# Fitting a minibinder to the helical face of FlhD

How does a small protein grip a greasy patch with charges around its edge? That is the problem posed by this site on FlhD, a flagellar transcriptional regulator from Burkholderiaceae. Its helices present leucine, valine and alanine side chains, bordered by acidic, basic and neutral polar groups that give up water only at a cost.

The target sequence is: MNSAETLQSIQELNLSYLALAQRLLRDDRAAGMFRLGLSERVADLLAGLTLAQIVKLAACNQLLCFFRINDHQMLSVLATPAKHIDVARTHAAVLLAGQPAEQFA

The starting minibinder, 86 residues long, is: SRLLEKFEELERRRENVTHEELNEFIEEAGEAQIELAKKFGLPRMYIELGYLLVDLLKSMSIDEKIRELREFIDYMIEIVEEAEAN

In silico complex, binder last:
Amino acid sequence: MNSAETLQSIQELNLSYLALAQRLLRDDRAAGMFRLGLSERVADLLAGLTLAQIVKLAACNQLLCFFRINDHQMLSVLATPAKHIDVARTHAAVLLAGQPAEQFA
Amino acid sequence: SRLLEKFEELERRRENVTHEELNEFIEEAGEAQIELAKKFGLPRMYIELGYLLVDLLKSMSIDEKIRELREFIDYMIEIVEEAEAN
Repeated sequence: MNSAETLQSIQELNLSYLALAQRLLRDDRAAGMFRLGLSERVADLLAGLTLAQIVKLAACNQLLCFFRINDHQMLSVLATPAKHIDVARTHAAVLLAGQPAEQFA
Repeated sequence: SRLLEKFEELERRRENVTHEELNEFIEEAGEAQIELAKKFGLPRMYIELGYLLVDLLKSMSIDEKIRELREFIDYMIEIVEEAEAN
């Protein structure tokens, strides 16, 4: 896959991510903030953007979303071949491993 | 220009416009965005934008649809102007 295709894929993902994020925040602000890991100020700004403003943000050359699972041991649990995986425990572990967007503070 | 004129007619009639009328226009705007993106060879996200416009706006109130459409049409004009300048 060449660099131009990668850039276009990043931009497409950014657009879809921002649109979904805004919808989640508009539907249920507190739940949206929790699911997205966003601070109150960022969430309010994002929820208020027009589609045109979202498009301008999405045209960025870098991914706007972050990978929540950054722990090798947790990801290895999900990748382990098993006849059954305790989905509830796995989801809880993912939530505990990740931090809200406020971690940059 | 035809899309802009049609939107201005709908905007003038906003007290009498229905969701069905606006949704038909939203679909036309999405198609126009896709055609515009193909005409100028714009990145794929601008094609996706045409589909996304339809998905996002159809669930909105009449007033929200009109507001978002006004801004979207202004944005489409900006895209055309930037593409033709290069």

Nothing here has been assayed: all structures and effects on binding are a model's predictions. Each mutant is made by editing the best binder so far, the incumbent, and is compared with it.

## 1. Arg44→Ile + Arg67→Glu

Is the Arg44→Ile + Arg67→Glu mutant a poorer binder than the starting design? Yes, it is predicted to be poorer.

Arg44, on binder helix 3, forms a salt bridge with target Glu12 and hydrogen bonds to target Gln8 and Ser9, while Arg67, on binder helix 4, has no stable partner. The mutant cannot be placed reliably. Losing Arg44 is the likelier cause, though the edits are not separated.

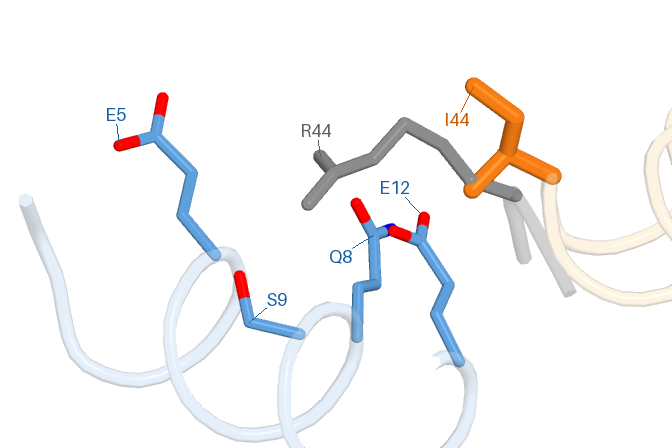
Arg44→Ile, with the old side chain in gray, the new one in orange, and target Glu5, Gln8, Ser9 and Glu12 in blue. Only one of the repeated predictions is pictured each time, with dashes for its possible hydrogen bonds; the text counts only contacts that most of the models share.

## 2. Arg44→Gln + Glu78→Asp

Does Arg44→Gln + Glu78→Asp bind less or more avidly than the incumbent? Less avidly, the model predicts.

Both edits alter salt-bridging residues: binder Arg44 pairs with target Glu12, and binder Glu78 with target Lys56. Glutamine has no charge and aspartate has a shorter reach, so either could hurt, but the mutant's position is too uncertain to tell.

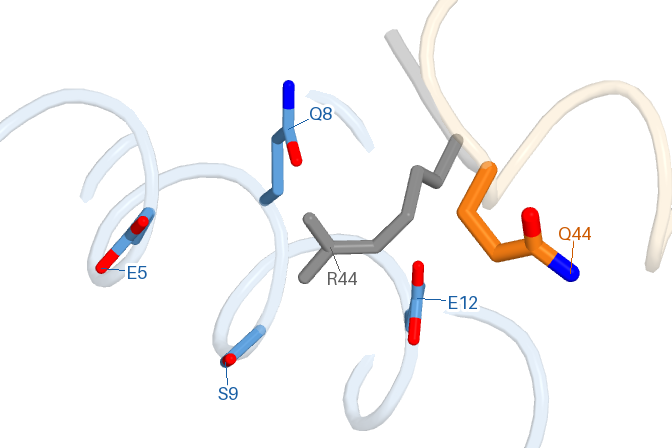
Arg44→Gln beside target Glu5, Gln8, Ser9 and Glu12.

## 3. Leu49→Tyr

How does Leu49→Tyr stack up against the incumbent? Far ahead in predicted binding, and it becomes the new incumbent.

Both side chains rest against target Leu51 and Val55 from binder helix 3, but the broad ring probably covers this nonpolar patch more fully. Elsewhere, binder Arg44 gains a salt bridge to target Glu5 and a hydrogen bond to target Gln8. Binder Met45 reaches target Leu15, while binder Tyr75 leaves target Ala52.

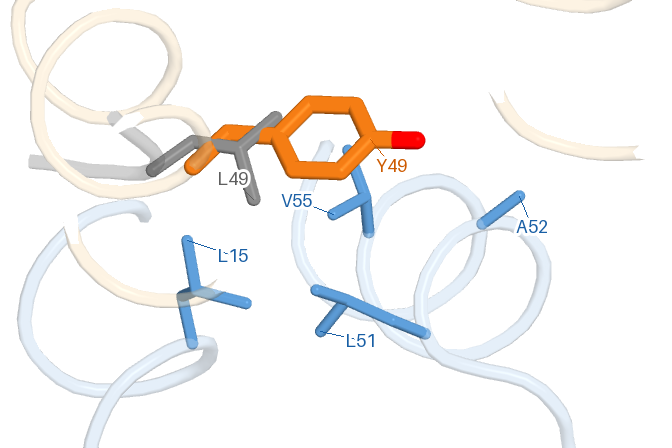
Leu49→Tyr among target Leu15, Leu51, Ala52 and Val55.

## 4. Met45→Thr + Tyr75→Phe

Would swapping the incumbent for Met45→Thr + Tyr75→Phe improve our hit? No, it is a large predicted setback.

Met45, on binder helix 3, nestles among target Gln11, Glu12, Leu15, Val55, Ala58 and Ala59. Tyr75, on binder helix 4, lies against target Val55 and Lys56. No trustworthy arrangement emerges for the mutant. Threonine seems too short to fill methionine's place, although the missing tyrosine hydroxyl may also matter.

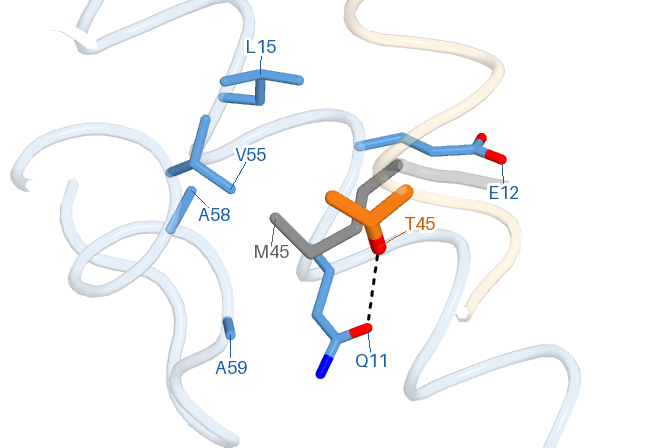
Met45→Thr with target Gln11, Glu12, Leu15, Val55, Ala58 and Ala59.

## 5. Glu48→Leu

What is the verdict on Glu48→Leu? Beneficial, by prediction, so it joins Tyr49 in the incumbent.

On binder helix 3, the glutamate leans on target Leu15 and hydrogen bonds to target Ser16. Leucine keeps only the Leu15 contact. Giving up a hydrogen bond can pay, here probably because it spares the cost of holding a charge against a nonpolar neighbour.

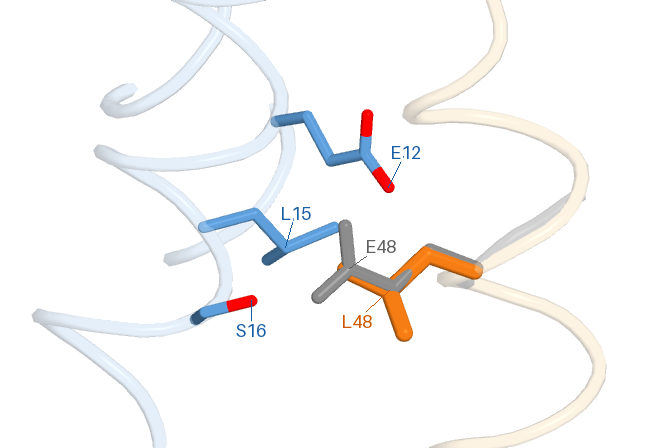
Glu48→Leu near target Glu12, Leu15 and Ser16.

## 6. Pro43→Tyr

Is Pro43→Tyr a poorer binder than the incumbent? Yes, far poorer in the model.

Pro43, in the loop before binder helix 3, touches target Gln8. Tyrosine also reaches target Leu7 and Gln11, but binder Met45 loses target Val55 and binder Leu52 loses target Ala19. The bulky ring may be buying contact at the edge by disturbing the centre.

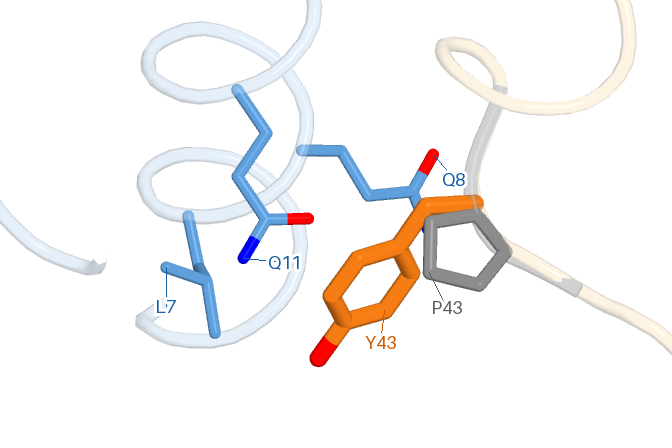
Pro43→Tyr beside target Leu7, Gln8 and Gln11.

## 7. Leu56→Lys

Would you say Leu56→Lys binds less or more avidly than the incumbent? About equally, as computed, so the incumbent stays.

Leu56, on binder helix 3, only grazes target Ala19 and Leu51. Lysine brings a positive charge close to target Arg23 and Arg26 without evident penalty, perhaps because water screens the repulsion at this margin.

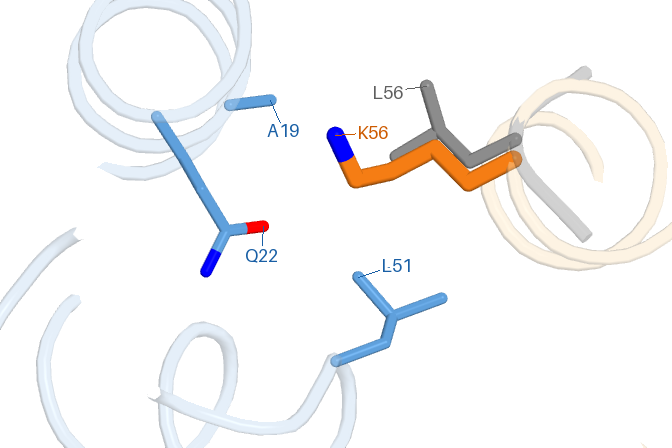
Leu56→Lys with target Ala19, Gln22 and Leu51.

## 8. Arg44→Lys

How does Arg44→Lys measure up to the incumbent? It falls far behind in predicted binding.

Arginine's salt bridge to target Glu12 and hydrogen bonds to target Gln8 and Ser9 give way to simple packing against Glu12. Binder Glu78 also loses its bridge to target Lys56. Positive charge alone appears insufficient: arginine's flat guanidinium group reaches farther and can engage several partners at once.

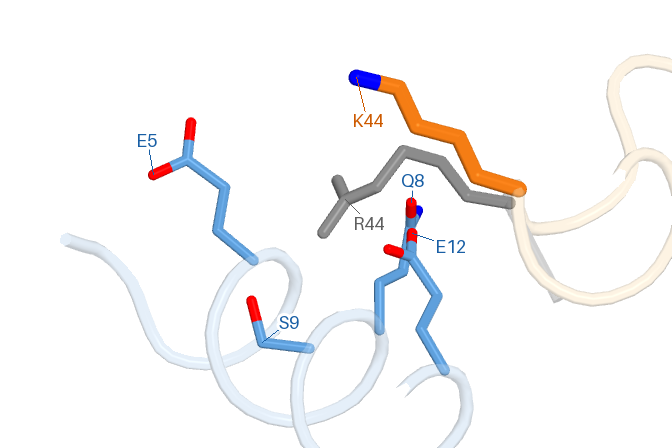
Arg44→Lys near target Glu5, Gln8, Ser9 and Glu12.

## 9. Tyr49→Asn + Arg67→Leu

Would adopting Tyr49→Asn + Arg67→Leu improve the design? No, the model predicts a major setback.

Asparagine still meets target Leu51 and Val55, but offers a small polar amide in place of a ring, and binder Leu52 slips off target Leu51. Binder Arg67 only brushes target Gly48 and Thr50, and leucine there finds no lasting contact. Suspicion therefore falls mainly on position 49.

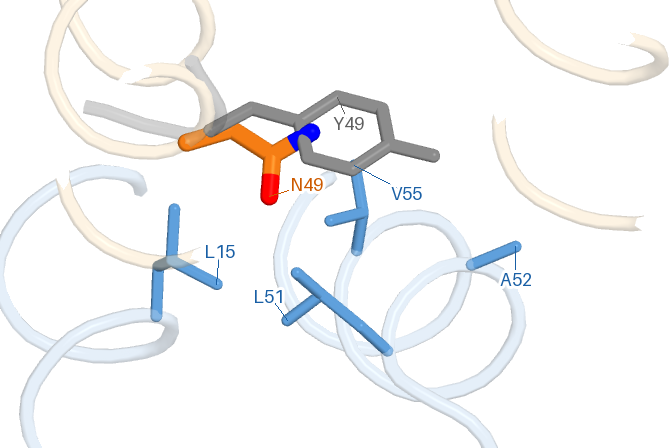
Tyr49→Asn among target Leu15, Leu51, Ala52 and Val55.

## 10. Leu53→Ala + Leu56→Phe

The verdict on Leu53→Ala + Leu56→Phe? Detrimental to predicted binding.

Both edits lie on binder helix 3. Alanine hardly reaches target Leu51, which the original Leu53 covers, while phenylalanine settles against target Ala19 and Arg23. One reading is that new packing at the rim cannot repay a gap over the nonpolar patch, but neither edit is tested alone.

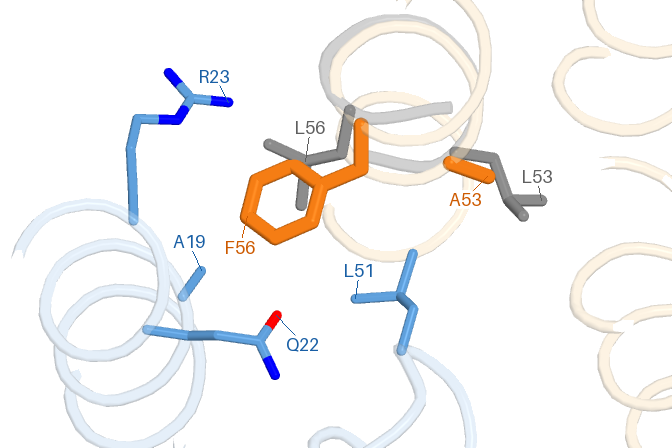
Leu53→Ala + Leu56→Phe with target Ala19, Gln22, Arg23 and Leu51.

## 11. Glu71→Ala + Met76→Tyr

Is Glu71→Ala + Met76→Tyr a poorer binder than the incumbent? No, it is predicted to be better, and both edits are carried forward.

On binder helix 4, alanine keeps glutamate's packing against target Thr50 but drops the hydrogen bond. Binder Arg67 now engages target Thr50 and the backbone of target Gly48. Binder Arg44 adds packing against target Gln8, and binder Leu52 leaves target Ala19. Neither side chain at binder position 76 holds a target contact, so any contribution there is presumably indirect. The credit belongs to the pair.

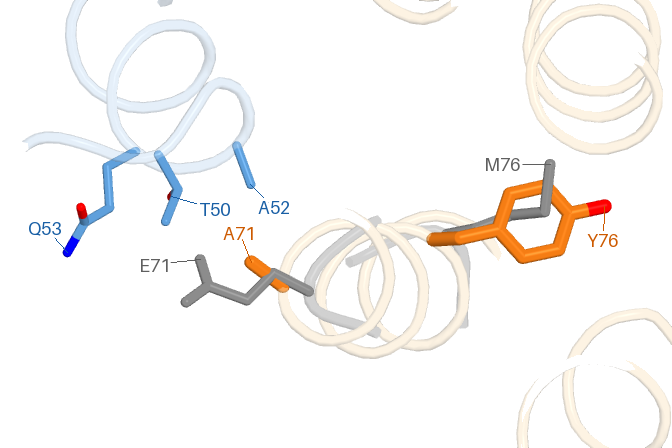
Glu71→Ala + Met76→Tyr with target Thr50, Ala52 and Gln53.

## 12. Met45→Phe + Glu68→Lys

Does Met45→Phe + Glu68→Lys bind less or more avidly than the incumbent? Far less avidly, by prediction.

The model finds no dependable placement, so explanations are tentative. A rigid ring may not fit where flexible methionine lies among target Leu15, Val55 and Ala58. On binder helix 4, the other edit reverses the charge of Glu68, which touches target Thr50 and hydrogen bonds to the backbone of target Leu51.

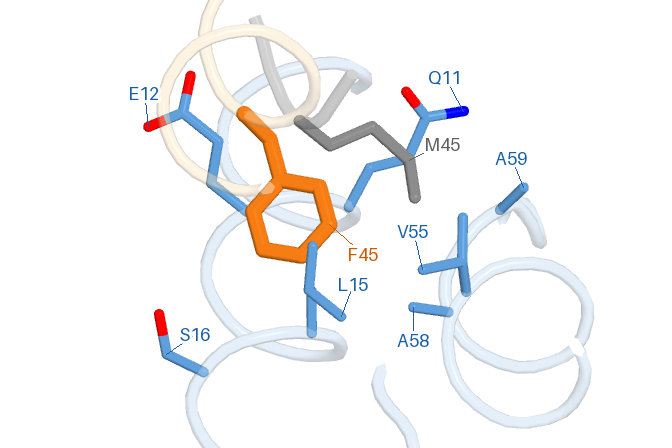
Met45→Phe, laid onto the earlier design's pose, with target Gln11, Glu12, Leu15, Val55, Ala58 and Ala59.

## 13. Ala71→Gln

How does Ala71→Gln stack up against the incumbent? Roughly level in the model, so alanine stays.

Glutamine restores a hydrogen bond to target Thr50. Meanwhile binder Arg44 gains one to target Ser9 but loses packing against target Gln8 and Glu12, and binder Met45 also parts from that glutamate. The bond to Thr50 seems to bring little net reward.

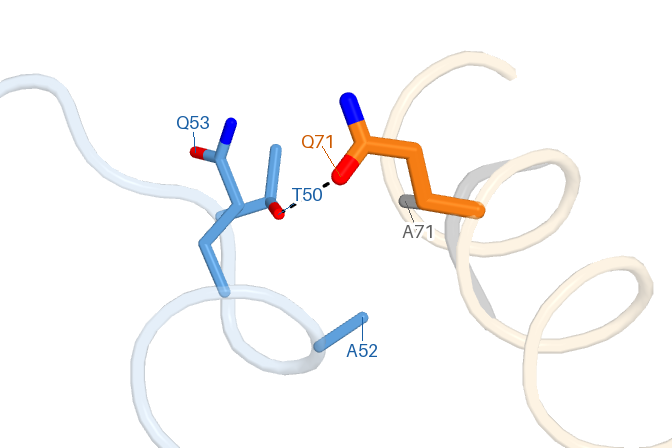
Ala71→Gln beside target Thr50, Ala52 and Gln53.

## 14. Arg44→Phe + Glu68→His

Would trading the incumbent for Arg44→Phe + Glu68→His improve our hit? No, predicted binding suffers badly.

Histidine preserves glutamate's contacts with target Thr50 and the backbone of target Leu51. Phenylalanine merely rests against target Glu12, without arginine's salt bridges to target Glu5 and Glu12 or its hydrogen bonds to target Gln8. That points toward position 44, without clearing the histidine.

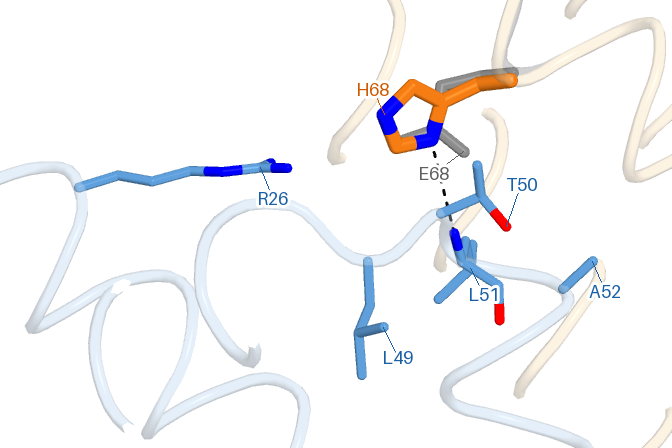
Glu68→His with target Arg26, Leu49, Thr50, Leu51 and Ala52.

## 15. Arg67→Tyr

And the verdict on Arg67→Tyr? Neutral, as computed, and the edit is not kept.

Tyrosine maintains the packing against target Thr50 but loses arginine's hydrogen bond to the backbone of target Gly48. That bond may be worth little, as is common where water can substitute.

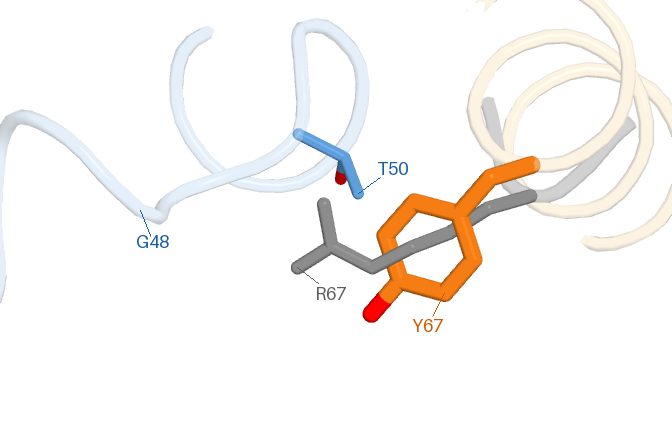
Arg67→Tyr next to target Gly48 and Thr50.

## 16. Met60→Leu

Is Met60→Leu a poorer binder than the incumbent? No, it is predicted to be equivalent, and methionine remains.

From a binder loop, Met60 just skims target Arg26, and leucine makes no persistent contact. There is apparently little at stake in exchanging similar side chains this far out.

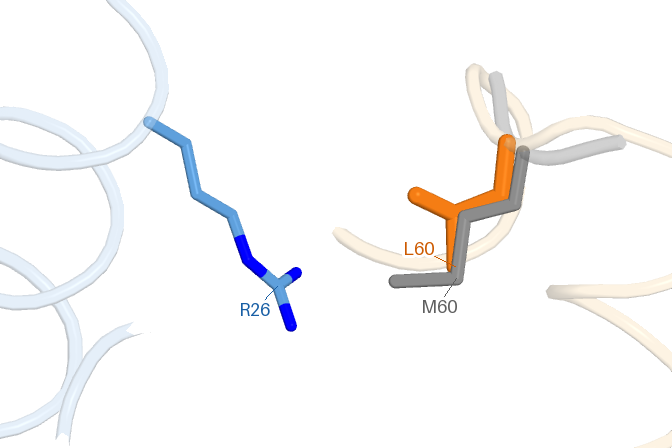
Met60→Leu with target Arg26.

## 17. Pro43→Ser + Leu52→Lys

Can you tell whether Pro43→Ser + Leu52→Lys binds less or more avidly than the incumbent? About equally, the model says, so neither edit is kept.

Serine exchanges proline's packing against target Gln8 for a hydrogen bond to target Gln11. Lysine keeps leucine's contact with target Leu51, plausibly through its hydrocarbon stem, but loses target Leu15. Binder Arg44 shifts a hydrogen bond from target Gln8 to Ser9. The edits may each be mild, or they may cancel.

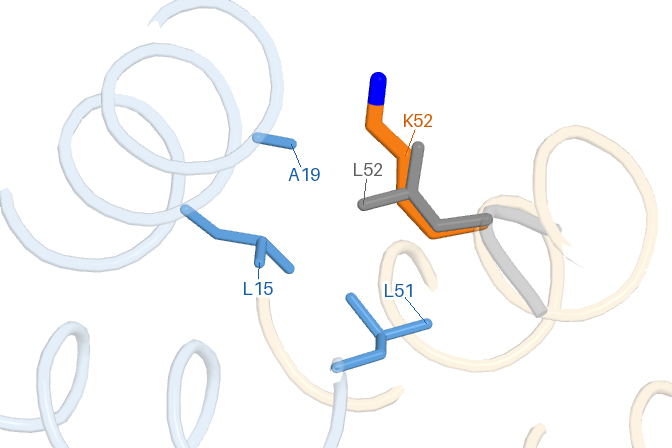
Leu52→Lys near target Leu15, Ala19 and Leu51.

## 18. Tyr49→Lys + Leu53→Met

Where does Tyr49→Lys + Leu53→Met stand against the incumbent? Far behind in predicted binding.

Methionine retains leucine's contact with target Leu51. Lysine holds target Val55 but loses Leu51, as does binder Leu52, which now meets target Ala19. Binder Arg67 also lets go of target Gly48 and Thr50. Removing the ring looks the more disruptive change, though this pair alone cannot establish that.

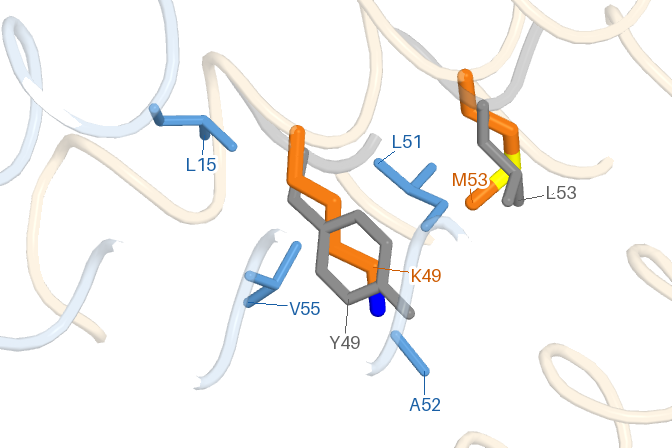
Tyr49→Lys + Leu53→Met among target Leu15, Leu51, Ala52 and Val55.

## 19. Tyr49→Lys

Would Tyr49→Lys alone improve on the incumbent? No, it too is a large predicted setback.

Lysine again touches target Val55 and misses target Leu51. Binder Arg44 loses some contact with target Gln8 and Glu12 while gaining target Ser9, and binder Leu52 reaches target Ala19. This edit thus does heavy damage unaided, supporting the inference that the patch prefers a broad, uncharged surface.

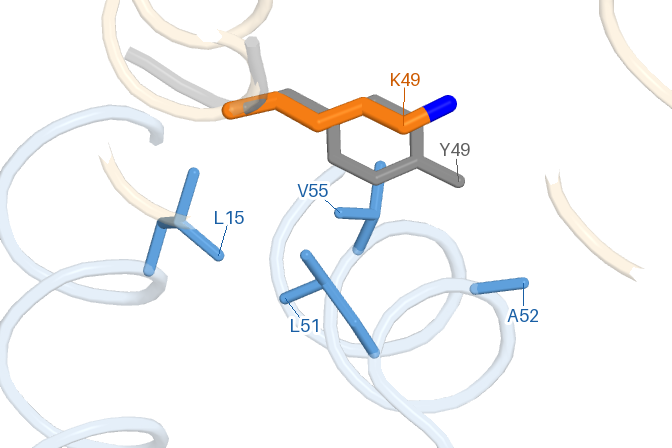
Tyr49→Lys among target Leu15, Leu51, Ala52 and Val55.

## What this target wants from a binder

The best design in the series is mutant 11, which carries Glu48→Leu + Leu49→Tyr + Glu71→Ala + Met76→Tyr. It is predicted to bind far better than the start, and its interface is modelled with confidence.

Its sequence is: SRLLEKFEELERRRENVTHEELNEFIEEAGEAQIELAKKFGLPRMYILYGYLLVDLLKSMSIDEKIRELRAFIDYYIEIVEEAEAN

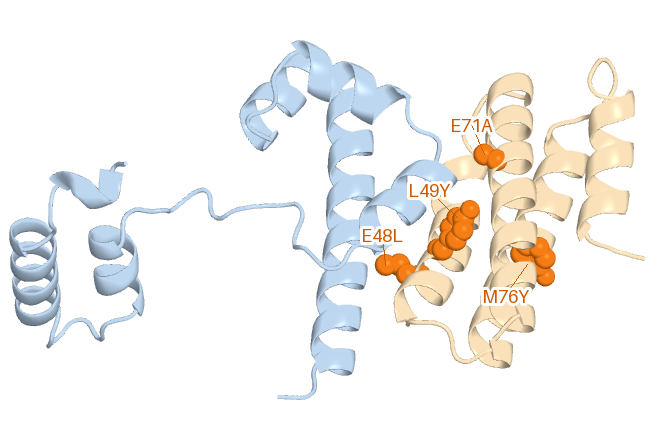
The whole final complex, with the target in pale blue, the binder in pale orange, and side chains that differ from the start as orange spheres.

The predictions favor a nonpolar face on binder helix 3 covering target Leu15, Leu51 and Val55. Tyrosine is the best side chain tried at binder position 49, and leucine beats glutamate at 48. Flexible Met45 and a leucine-sized residue at 53 also appear useful, although that evidence comes from paired edits.

Beside this face, the predictions favor arginine at binder position 44, bonding to target Glu5, Gln8 and Glu12. Even lysine is a poor substitute. On binder helix 4, the best design keeps Glu68 at the backbone of target Leu51, Tyr75 over target Val55 and Glu78 paired with target Lys56, though none is tested alone. Binder Ala71 and Tyr76 are favored together, with glutamine serving equally at 71, and positions 56, 60 and 67 tolerate the single edits tried.

The changes to avoid in the binder, by these predictions, are replacing Arg44, putting a charged or small polar residue at 49, and crowding position 43 with a large ring. Extra contacts at the rim are favored less than keeping the nonpolar patch covered and the arginine engaged.